# Editing a nanobody against a Holliday junction resolvase

The target, a Holliday junction resolvase: MSQARKHRGYRSQKVVAEYLAANGFAYAESTGAGRQGTDITGTVGIDWEVKARAGFSPGATLKQLKDRGSKLDLKVAVLRLNGQGEASIGDWVALLSFEQLVALLREAGYGDK

The starting binder, a 118-residue nanobody: QVQLVESGGGLVQAGGSLRLSCAASRSDVRIDVMGWYRQAPGKQRELVADIEKDGSTNYADSVKGRFTIARDNAKNTAYLQMNSLKPEDTAVYYCNALANTGGLTRLWGQGTQVTVSS

The site centred on a target loop running from Gly69 to Asp73, the strand residue Leu74, and a helical face bearing Glu99, Gln100, Ala103 and Arg106. Target loops around Tyr27 and Val44 completed it. Numbering is sequential along each chain rather than by an antibody scheme, and all edits are to the binder.

The structures and binding outcomes here were all model predictions, and experiments might tell a different story. The starting nanobody, which served as the first lead, could not be placed reliably on the target.

## Asn100Arg

Asn100Arg probably left the binder holding the target more tightly. The complex now had a well-defined pose, with the new CDR3 arginine forming a salt bridge to target Glu99. Arginine offers reach and positive charge that asparagine lacks, which plausibly anchored the loop to the helix. This design became the current lead.

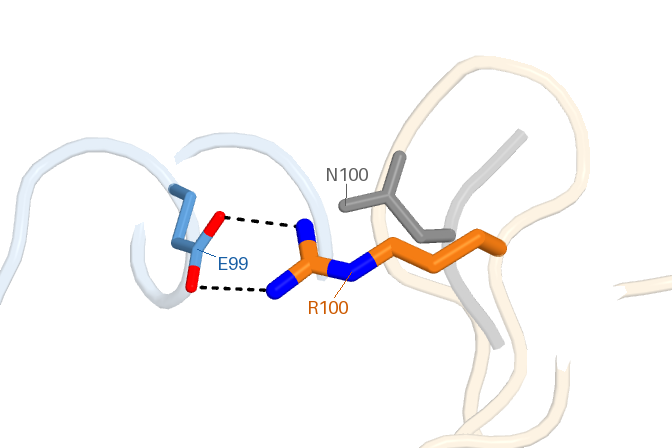
Asn100Arg beside target Glu99, with the old side chain gray, the new one orange and target residues blue. Only one of the repeated predictions is pictured each time, with dashes for its possible hydrogen bonds; the text follows the consensus of the predictions, so the two can differ.

## Val33Ala and Asn58Arg

For Val33Ala with Asn58Arg, the predicted call was better. In CDR2, Asn58 had only grazed target Gly69 and Ser70, whereas arginine lay against Ser70 and formed a salt bridge with target Asp73. In CDR1, alanine kept valine's contacts with target Lys71 and Leu72.

Binder Glu52 also gained a hydrogen bond to the target Lys71 backbone, while binder Tyr37 lost its bond to target Asp73. The new charge pair was an attractive explanation, though the edits were not separated. Both were carried forward.

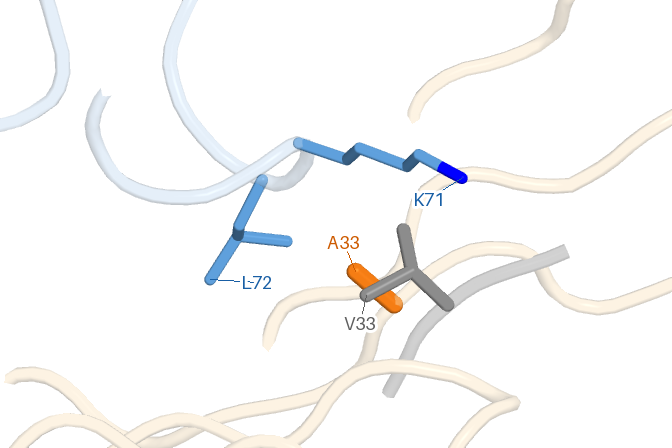
Val33Ala with target Lys71 and Leu72.

## Glu52Asp, Arg58Ser and Arg106His

Following Glu52Asp, Arg58Ser and Arg106His, predicted binding fell sharply, and no reliable pose remained. In the current lead, these side chains had reached the target's Lys71 backbone, Asp73 and Leu72 backbone, respectively. Every replacement was shorter, so the binder may have lost its reach to that loop. The edits were dropped.

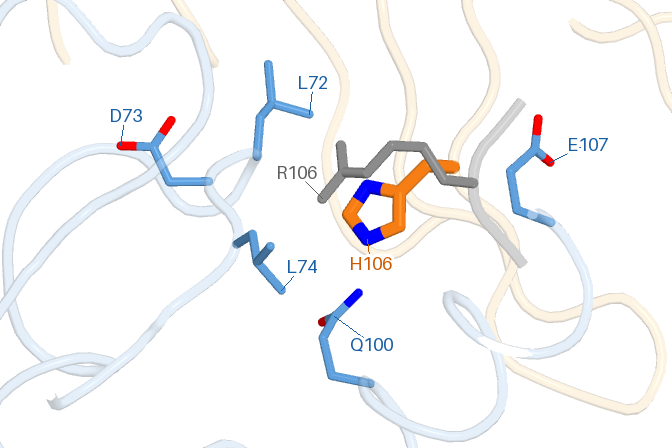
Arg106His with target Leu72, Asp73, Leu74, Gln100 and Glu107.

## Lys53Arg, Arg58Asn and Arg106Leu

Lys53Arg, Arg58Asn and Arg106Leu probably weakened binding greatly. The model could no longer settle on a complex. Binder Lys53 in CDR2 had made no lasting contact, so suspicion fell on the other positions: asparagine cannot form a salt bridge to target Asp73, and a leucine side chain cannot hydrogen-bond to the target Leu72 backbone. The current lead stood.

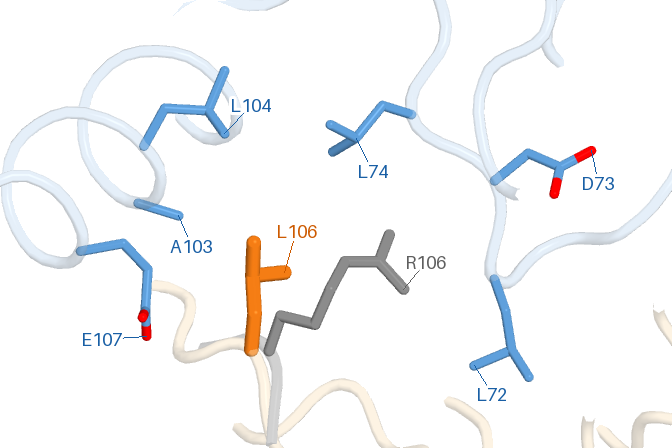
Arg106Leu with target Leu72, Asp73, Leu74, Ala103, Leu104 and Glu107.

## Gly35Asn, Glu52Asp and Leu98Ser

The computed verdict on Gly35Asn, Glu52Asp and Leu98Ser was far worse, with no dependable pose. Binder Gly35 had skimmed target Leu72, and binder Leu98 had skimmed target Lys71 and Leu72. Polar replacements may have suited that greasy patch poorly, or aspartate may have fallen short of the Lys71 backbone. None was kept.

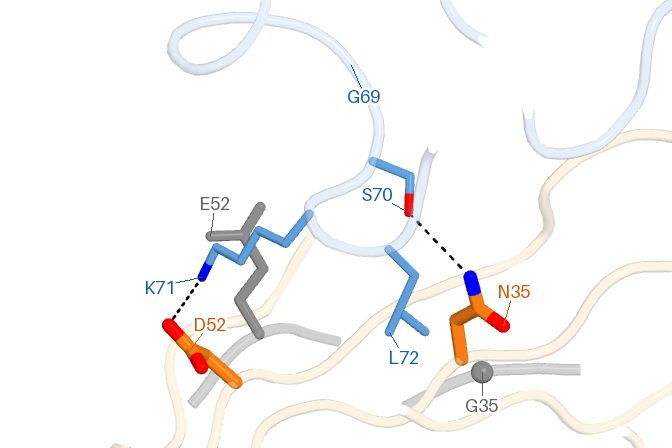
Glu52Asp and Gly35Asn with target Gly69, Ser70, Lys71 and Leu72.

## Asp50Asn, Glu52His and Arg106Ser

After Asp50Asn, Glu52His and Arg106Ser, modelled binding was greatly reduced and the pose became uncertain. Binder Asp50 in CDR2 had hydrogen-bonded to target Ser70 and rested on target Leu72, while the other edited residues had bonded to the same loop's backbone. The replacements can all form hydrogen bonds, so polarity alone was apparently insufficient. The current lead was retained.

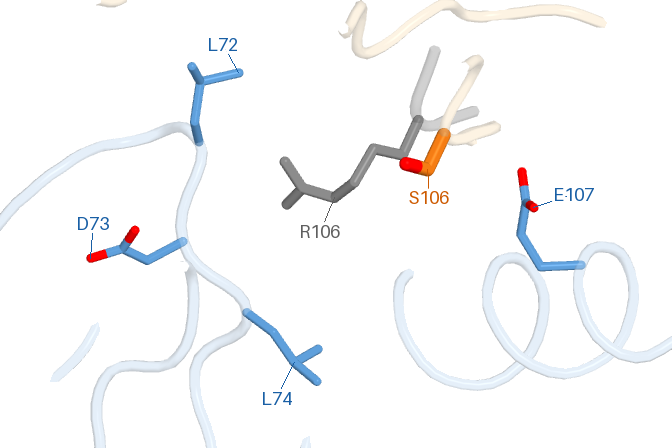
Arg106Ser with target Leu72, Asp73, Leu74 and Glu107.

## Leu104Ile and Thr105Ser

Leu104Ile with Thr105Ser probably loosened binding. Both lay in CDR3, where isoleucine covered target Glu99, Gln100 and Ala103 as leucine had, and neither residue at 105 touched the target consistently. Elsewhere, binder Tyr37 left target Gly45 and Leu72, while binder Arg106 gained contacts with the target's Asp73 backbone and Leu74. The contacts gave no clear cause, and the pair was set aside.

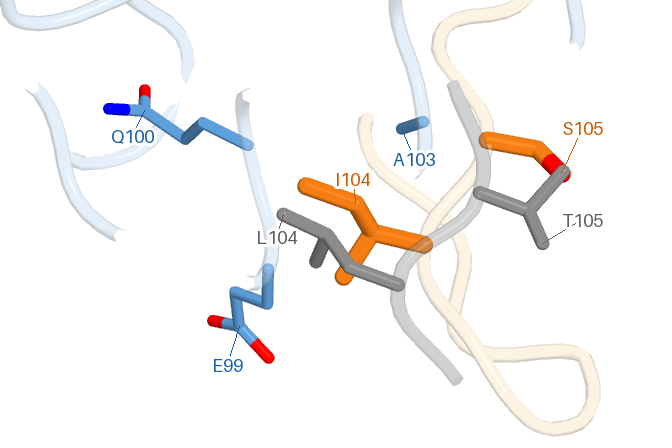
Leu104Ile and Thr105Ser with target Glu99, Gln100 and Ala103.

## Leu104Ile

For Leu104Ile alone, the predicted call was worse. The helix contacts again survived, binder Tyr37 again left target Leu72, and binder Arg106 made the same gains. Isoleucine branches closer to the backbone than leucine and may have nudged CDR3. This edit could thus account for the preceding decline, and the current lead stayed.

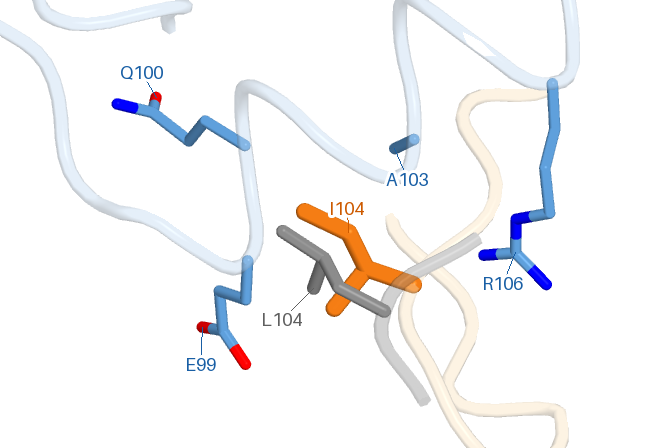
Leu104Ile with target Glu99, Gln100, Ala103 and Arg106.

## Arg58Asp

Following Arg58Asp, predicted binding dropped steeply. The salt bridge to target Asp73 and the packing on target Ser70 gave way to a faint touch on target Gly69. Binder Ala33 and Glu52 also lost packing and a hydrogen bond, respectively, at target Lys71. This isolated edit suggested that a long, positive side chain here steadied its neighbours too, whereas an acid would be unwelcome near Asp73. Arginine was retained.

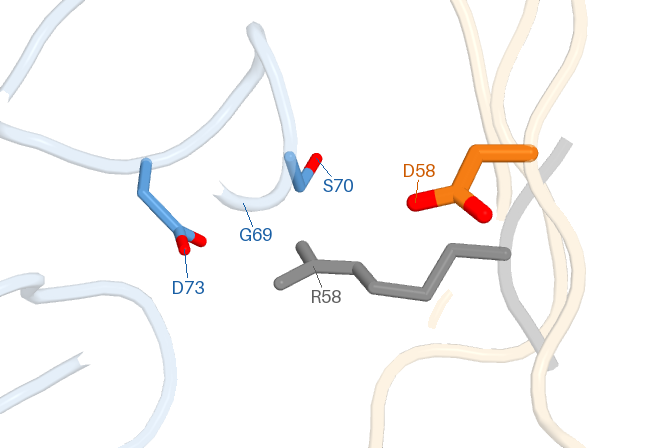
Arg58Asp with target Gly69, Ser70 and Asp73.

## Arg100Leu

Arg100Leu probably left the binder far weaker. Leucine could not replace the salt bridge to target Glu99, and the complex lost its defined pose. Both asparagine and leucine had now left the binder unplaced, which argued that this position needed arginine's charge and reach. The edit was discarded.

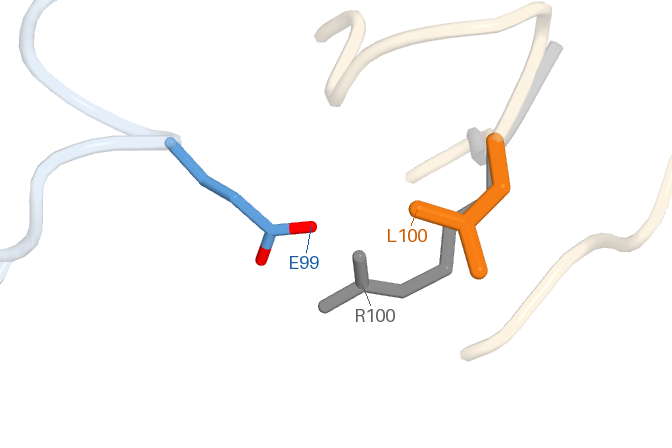
Arg100Leu with target Glu99.

## Ser56Lys, Leu104Ile and Arg106Trp

The computed verdict on Ser56Lys, Leu104Ile and Arg106Trp was better. In CDR2, lysine reached the target Gly69 backbone with a hydrogen bond where serine had made no lasting contact. In CDR3, tryptophan preserved arginine's bond to the target Leu72 backbone and added packing against target Leu74, Gln100 and Ala103. Its indole ring combines a hydrogen-bond donor with a broad nonpolar face, which seemed to suit this junction of loop, strand and helix.

Isoleucine kept the usual helix contacts and, having been unfavourable alone, may have been a passenger. All three edits entered the current lead.

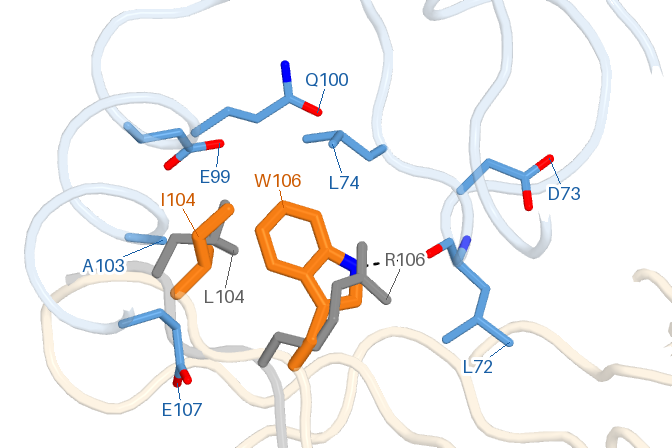
Arg106Trp and Leu104Ile with target Leu72, Asp73, Leu74, Glu99, Gln100, Ala103 and Glu107.

## Ala33Asp, Glu52Gln and Arg100Asn

After Ala33Asp, Glu52Gln and Arg100Asn, modelled binding was much reduced. Aspartate lay against target Lys71 and Leu72, putting a charge beside nonpolar surface. Glutamine lost hold of target Lys71, and asparagine gave up the bridge to target Glu99. Binder Asp50 and Lys56 also lost their hydrogen bonds to the target loop. With damage so widespread, no single edit could be blamed, and none was kept.

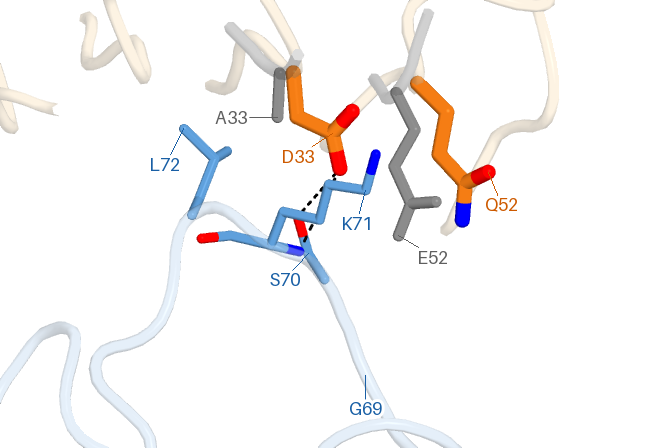
Ala33Asp and Glu52Gln with target Gly69, Ser70, Lys71 and Leu72.

## Gly35Ala, Glu52Gln and Arg58Ile

Gly35Ala, Glu52Gln and Arg58Ile probably loosened binding considerably. Alanine, like glycine, only brushed target Leu72. Glutamine still leaned on target Lys71 but lacked the backbone hydrogen bond, perhaps because an amide is a poorer acceptor than a carboxylate. Isoleucine forfeited the bridge to target Asp73, and binder Lys56 let go of target Gly69. The current lead was unchanged.

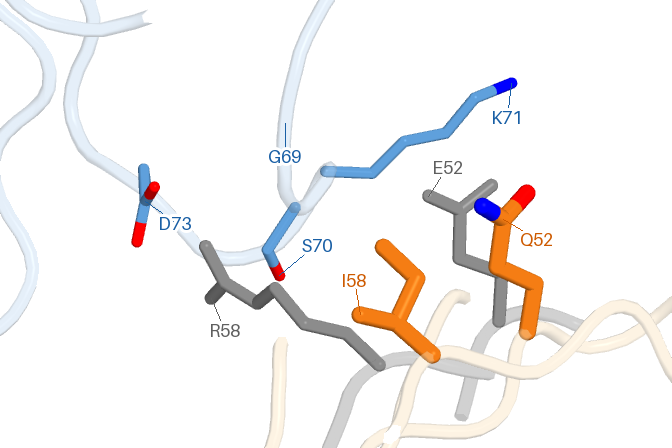
Glu52Gln and Arg58Ile with target Gly69, Ser70, Lys71 and Asp73.

## Arg58Trp, Arg100Tyr and Ile104Ala

For Arg58Trp, Arg100Tyr and Ile104Ala, the predicted call was far worse, and no credible pose emerged. Neutral aromatics replaced the charged partners of target Asp73 and Glu99, while alanine offered less surface to the target helix. Bulk apparently did not substitute for charge, although the truncation may also have contributed. The edits were dropped.

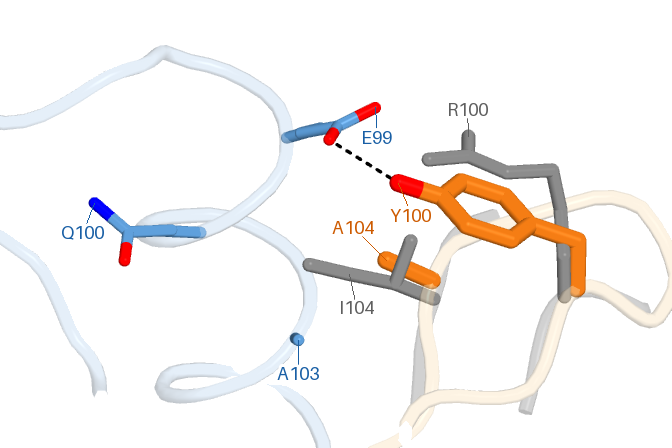
Ile104Ala and Arg100Tyr with target Glu99, Gln100 and Ala103.

## Thr105Ser

Following Thr105Ser, predicted binding was essentially unaltered. Threonine had just grazed target Glu107, and serine just grazed target Arg106. At this edge of the interface, losing a methyl group seemed to matter little. The current lead kept threonine.

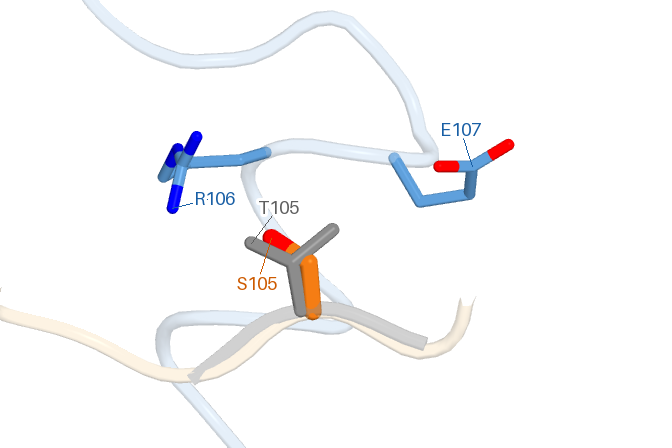
Thr105Ser with target Arg106 and Glu107.

## Asn96Ile, Ala99Met and Thr101Asp

Asn96Ile, Ala99Met and Thr101Asp, all in CDR3, probably tightened binding. Isoleucine rested on target Leu72 as asparagine had, but offered it a better-matched, nonpolar partner. Binder positions 99 and 101 made no sustained target contact before or after, yet binder Thr105 gained a hydrogen bond to target Arg106, hinting at a change in loop shape. The credit could not be divided, and all three joined the current lead.

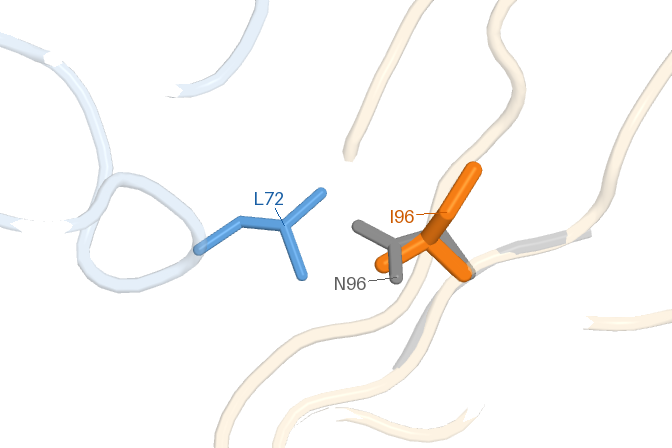
Asn96Ile with target Leu72.

## Arg58Gln, Ile96Tyr and Trp106Phe

The computed verdict on Arg58Gln, Ile96Tyr and Trp106Phe was far worse, and the binder could not be placed with confidence. Glutamine removed the charge facing target Asp73, tyrosine may have crowded target Leu72, and phenylalanine lacked a donor for the Leu72 backbone. Any of these could have contributed, and the current lead stood.

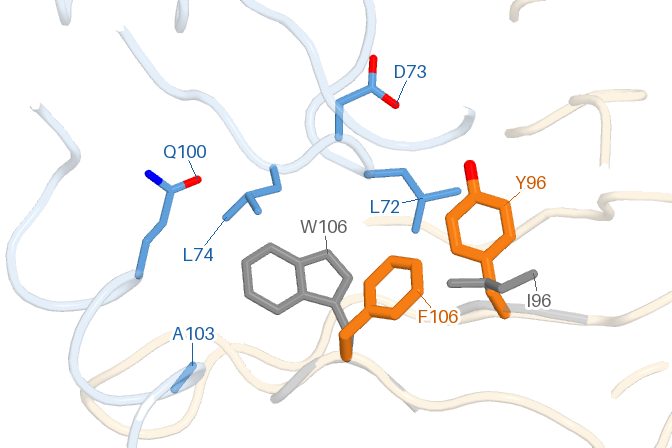
Trp106Phe and Ile96Tyr, laid onto the earlier design's pose, with target Leu72, Asp73, Leu74, Gln100 and Ala103.

## Trp106Phe

After Trp106Phe alone, modelled binding was reduced. Phenylalanine still touched target Leu74 but lost the hydrogen bond to the target Leu72 backbone and the packing on target Gln100 and Ala103. Tryptophan's larger ring and NH group therefore both seemed useful, and it was retained. The milder decline implied that the other edits had added to the preceding design's loss.

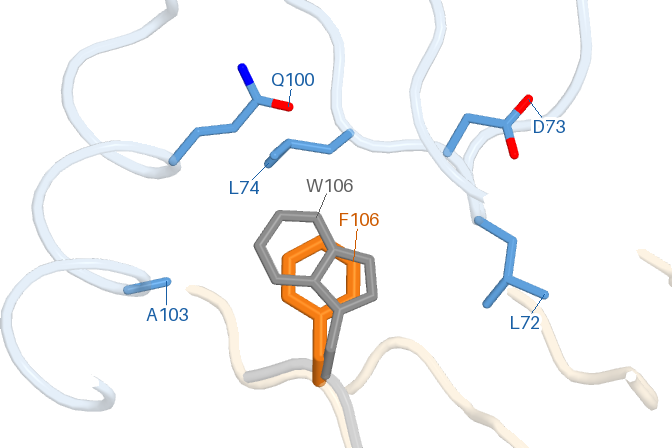
Trp106Phe with target Leu72, Asp73, Leu74, Gln100 and Ala103.

## Gly35Val and Glu52Trp

Gly35Val with Glu52Trp probably weakened binding severely, and the model found no convincing pose. Valine added bulk where glycine had sat close to target Leu72, and tryptophan removed the carboxylate that had bonded to the target Lys71 backbone. Crowding, the missing bond or both could have been responsible. Neither edit was kept.

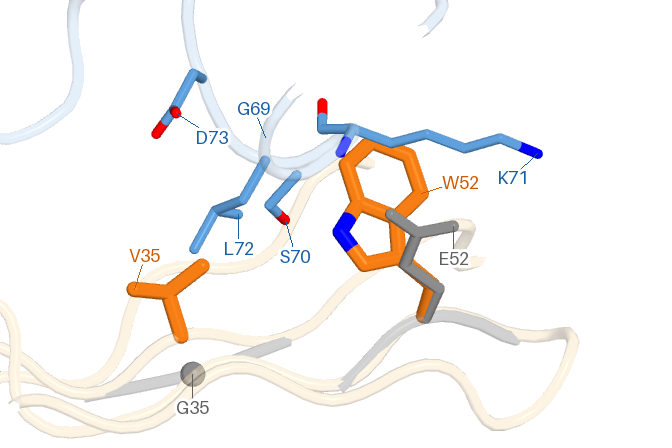
Glu52Trp and Gly35Val, laid onto the earlier design's pose, with target Gly69, Ser70, Lys71, Leu72 and Asp73.

## The resulting design

The best design overall carried Val33Ala, Ser56Lys, Asn58Arg, Asn96Ile, Ala99Met, Asn100Arg, Thr101Asp, Leu104Ile and Arg106Trp. It was predicted to bind far better than the start, with a confidently modelled interface.

Its sequence: QVQLVESGGGLVQAGGSLRLSCAASRSDVRIDAMGWYRQAPGKQRELVADIEKDGKTRYADSVKGRFTIARDNAKNTAYLQMNSLKPEDTAVYYCIALMRDGGITWLWGQGTQVTVSS

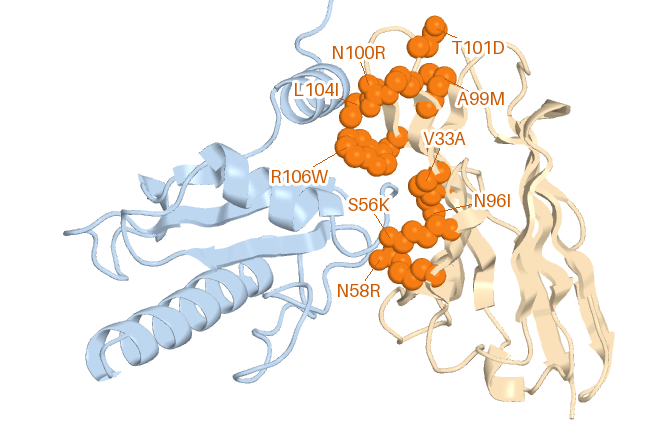
The whole final complex, with the target pale blue, the binder pale orange and side chains that differ from the start as orange spheres.

## What this target wants from a binder

The predictions favoured arginines at binder positions 58 and 100, paired with target Asp73 and Glu99. At binder 106 they favoured tryptophan, which bonded to the target Leu72 backbone while covering target Leu74, Gln100 and Ala103. Single edits supported each of these choices.

Along the target loop, the favoured design offered hydrogen bonds from binder Asp50 to target Ser70, binder Glu52 to the target Lys71 backbone, and binder Lys56 to the target Gly69 backbone. Around target Leu72 it placed the modest, nonpolar binder Ala33 and Ile96, with Gly35 leaving room. These preferences were less certain because the positions changed only in combination, and binder Asp50 remained close to the like charge of target Asp73.

Against the target helix, binder 104 supplied aliphatic packing, with leucine preferred to isoleucine in the only direct comparison, while binder 105 tolerated serine as well as threonine. From the unedited framework, binder Tyr37 and Arg45 rested on target Val44, and binder Gln44 on target Tyr27.

Above all, the predictions argued against neutralising either salt-bridging arginine, placing an acid at binder 58, or trading the indole at binder 106 for a smaller ring without a donor. More tentatively, they disfavoured replacing binder Glu52 or enlarging binder Gly35.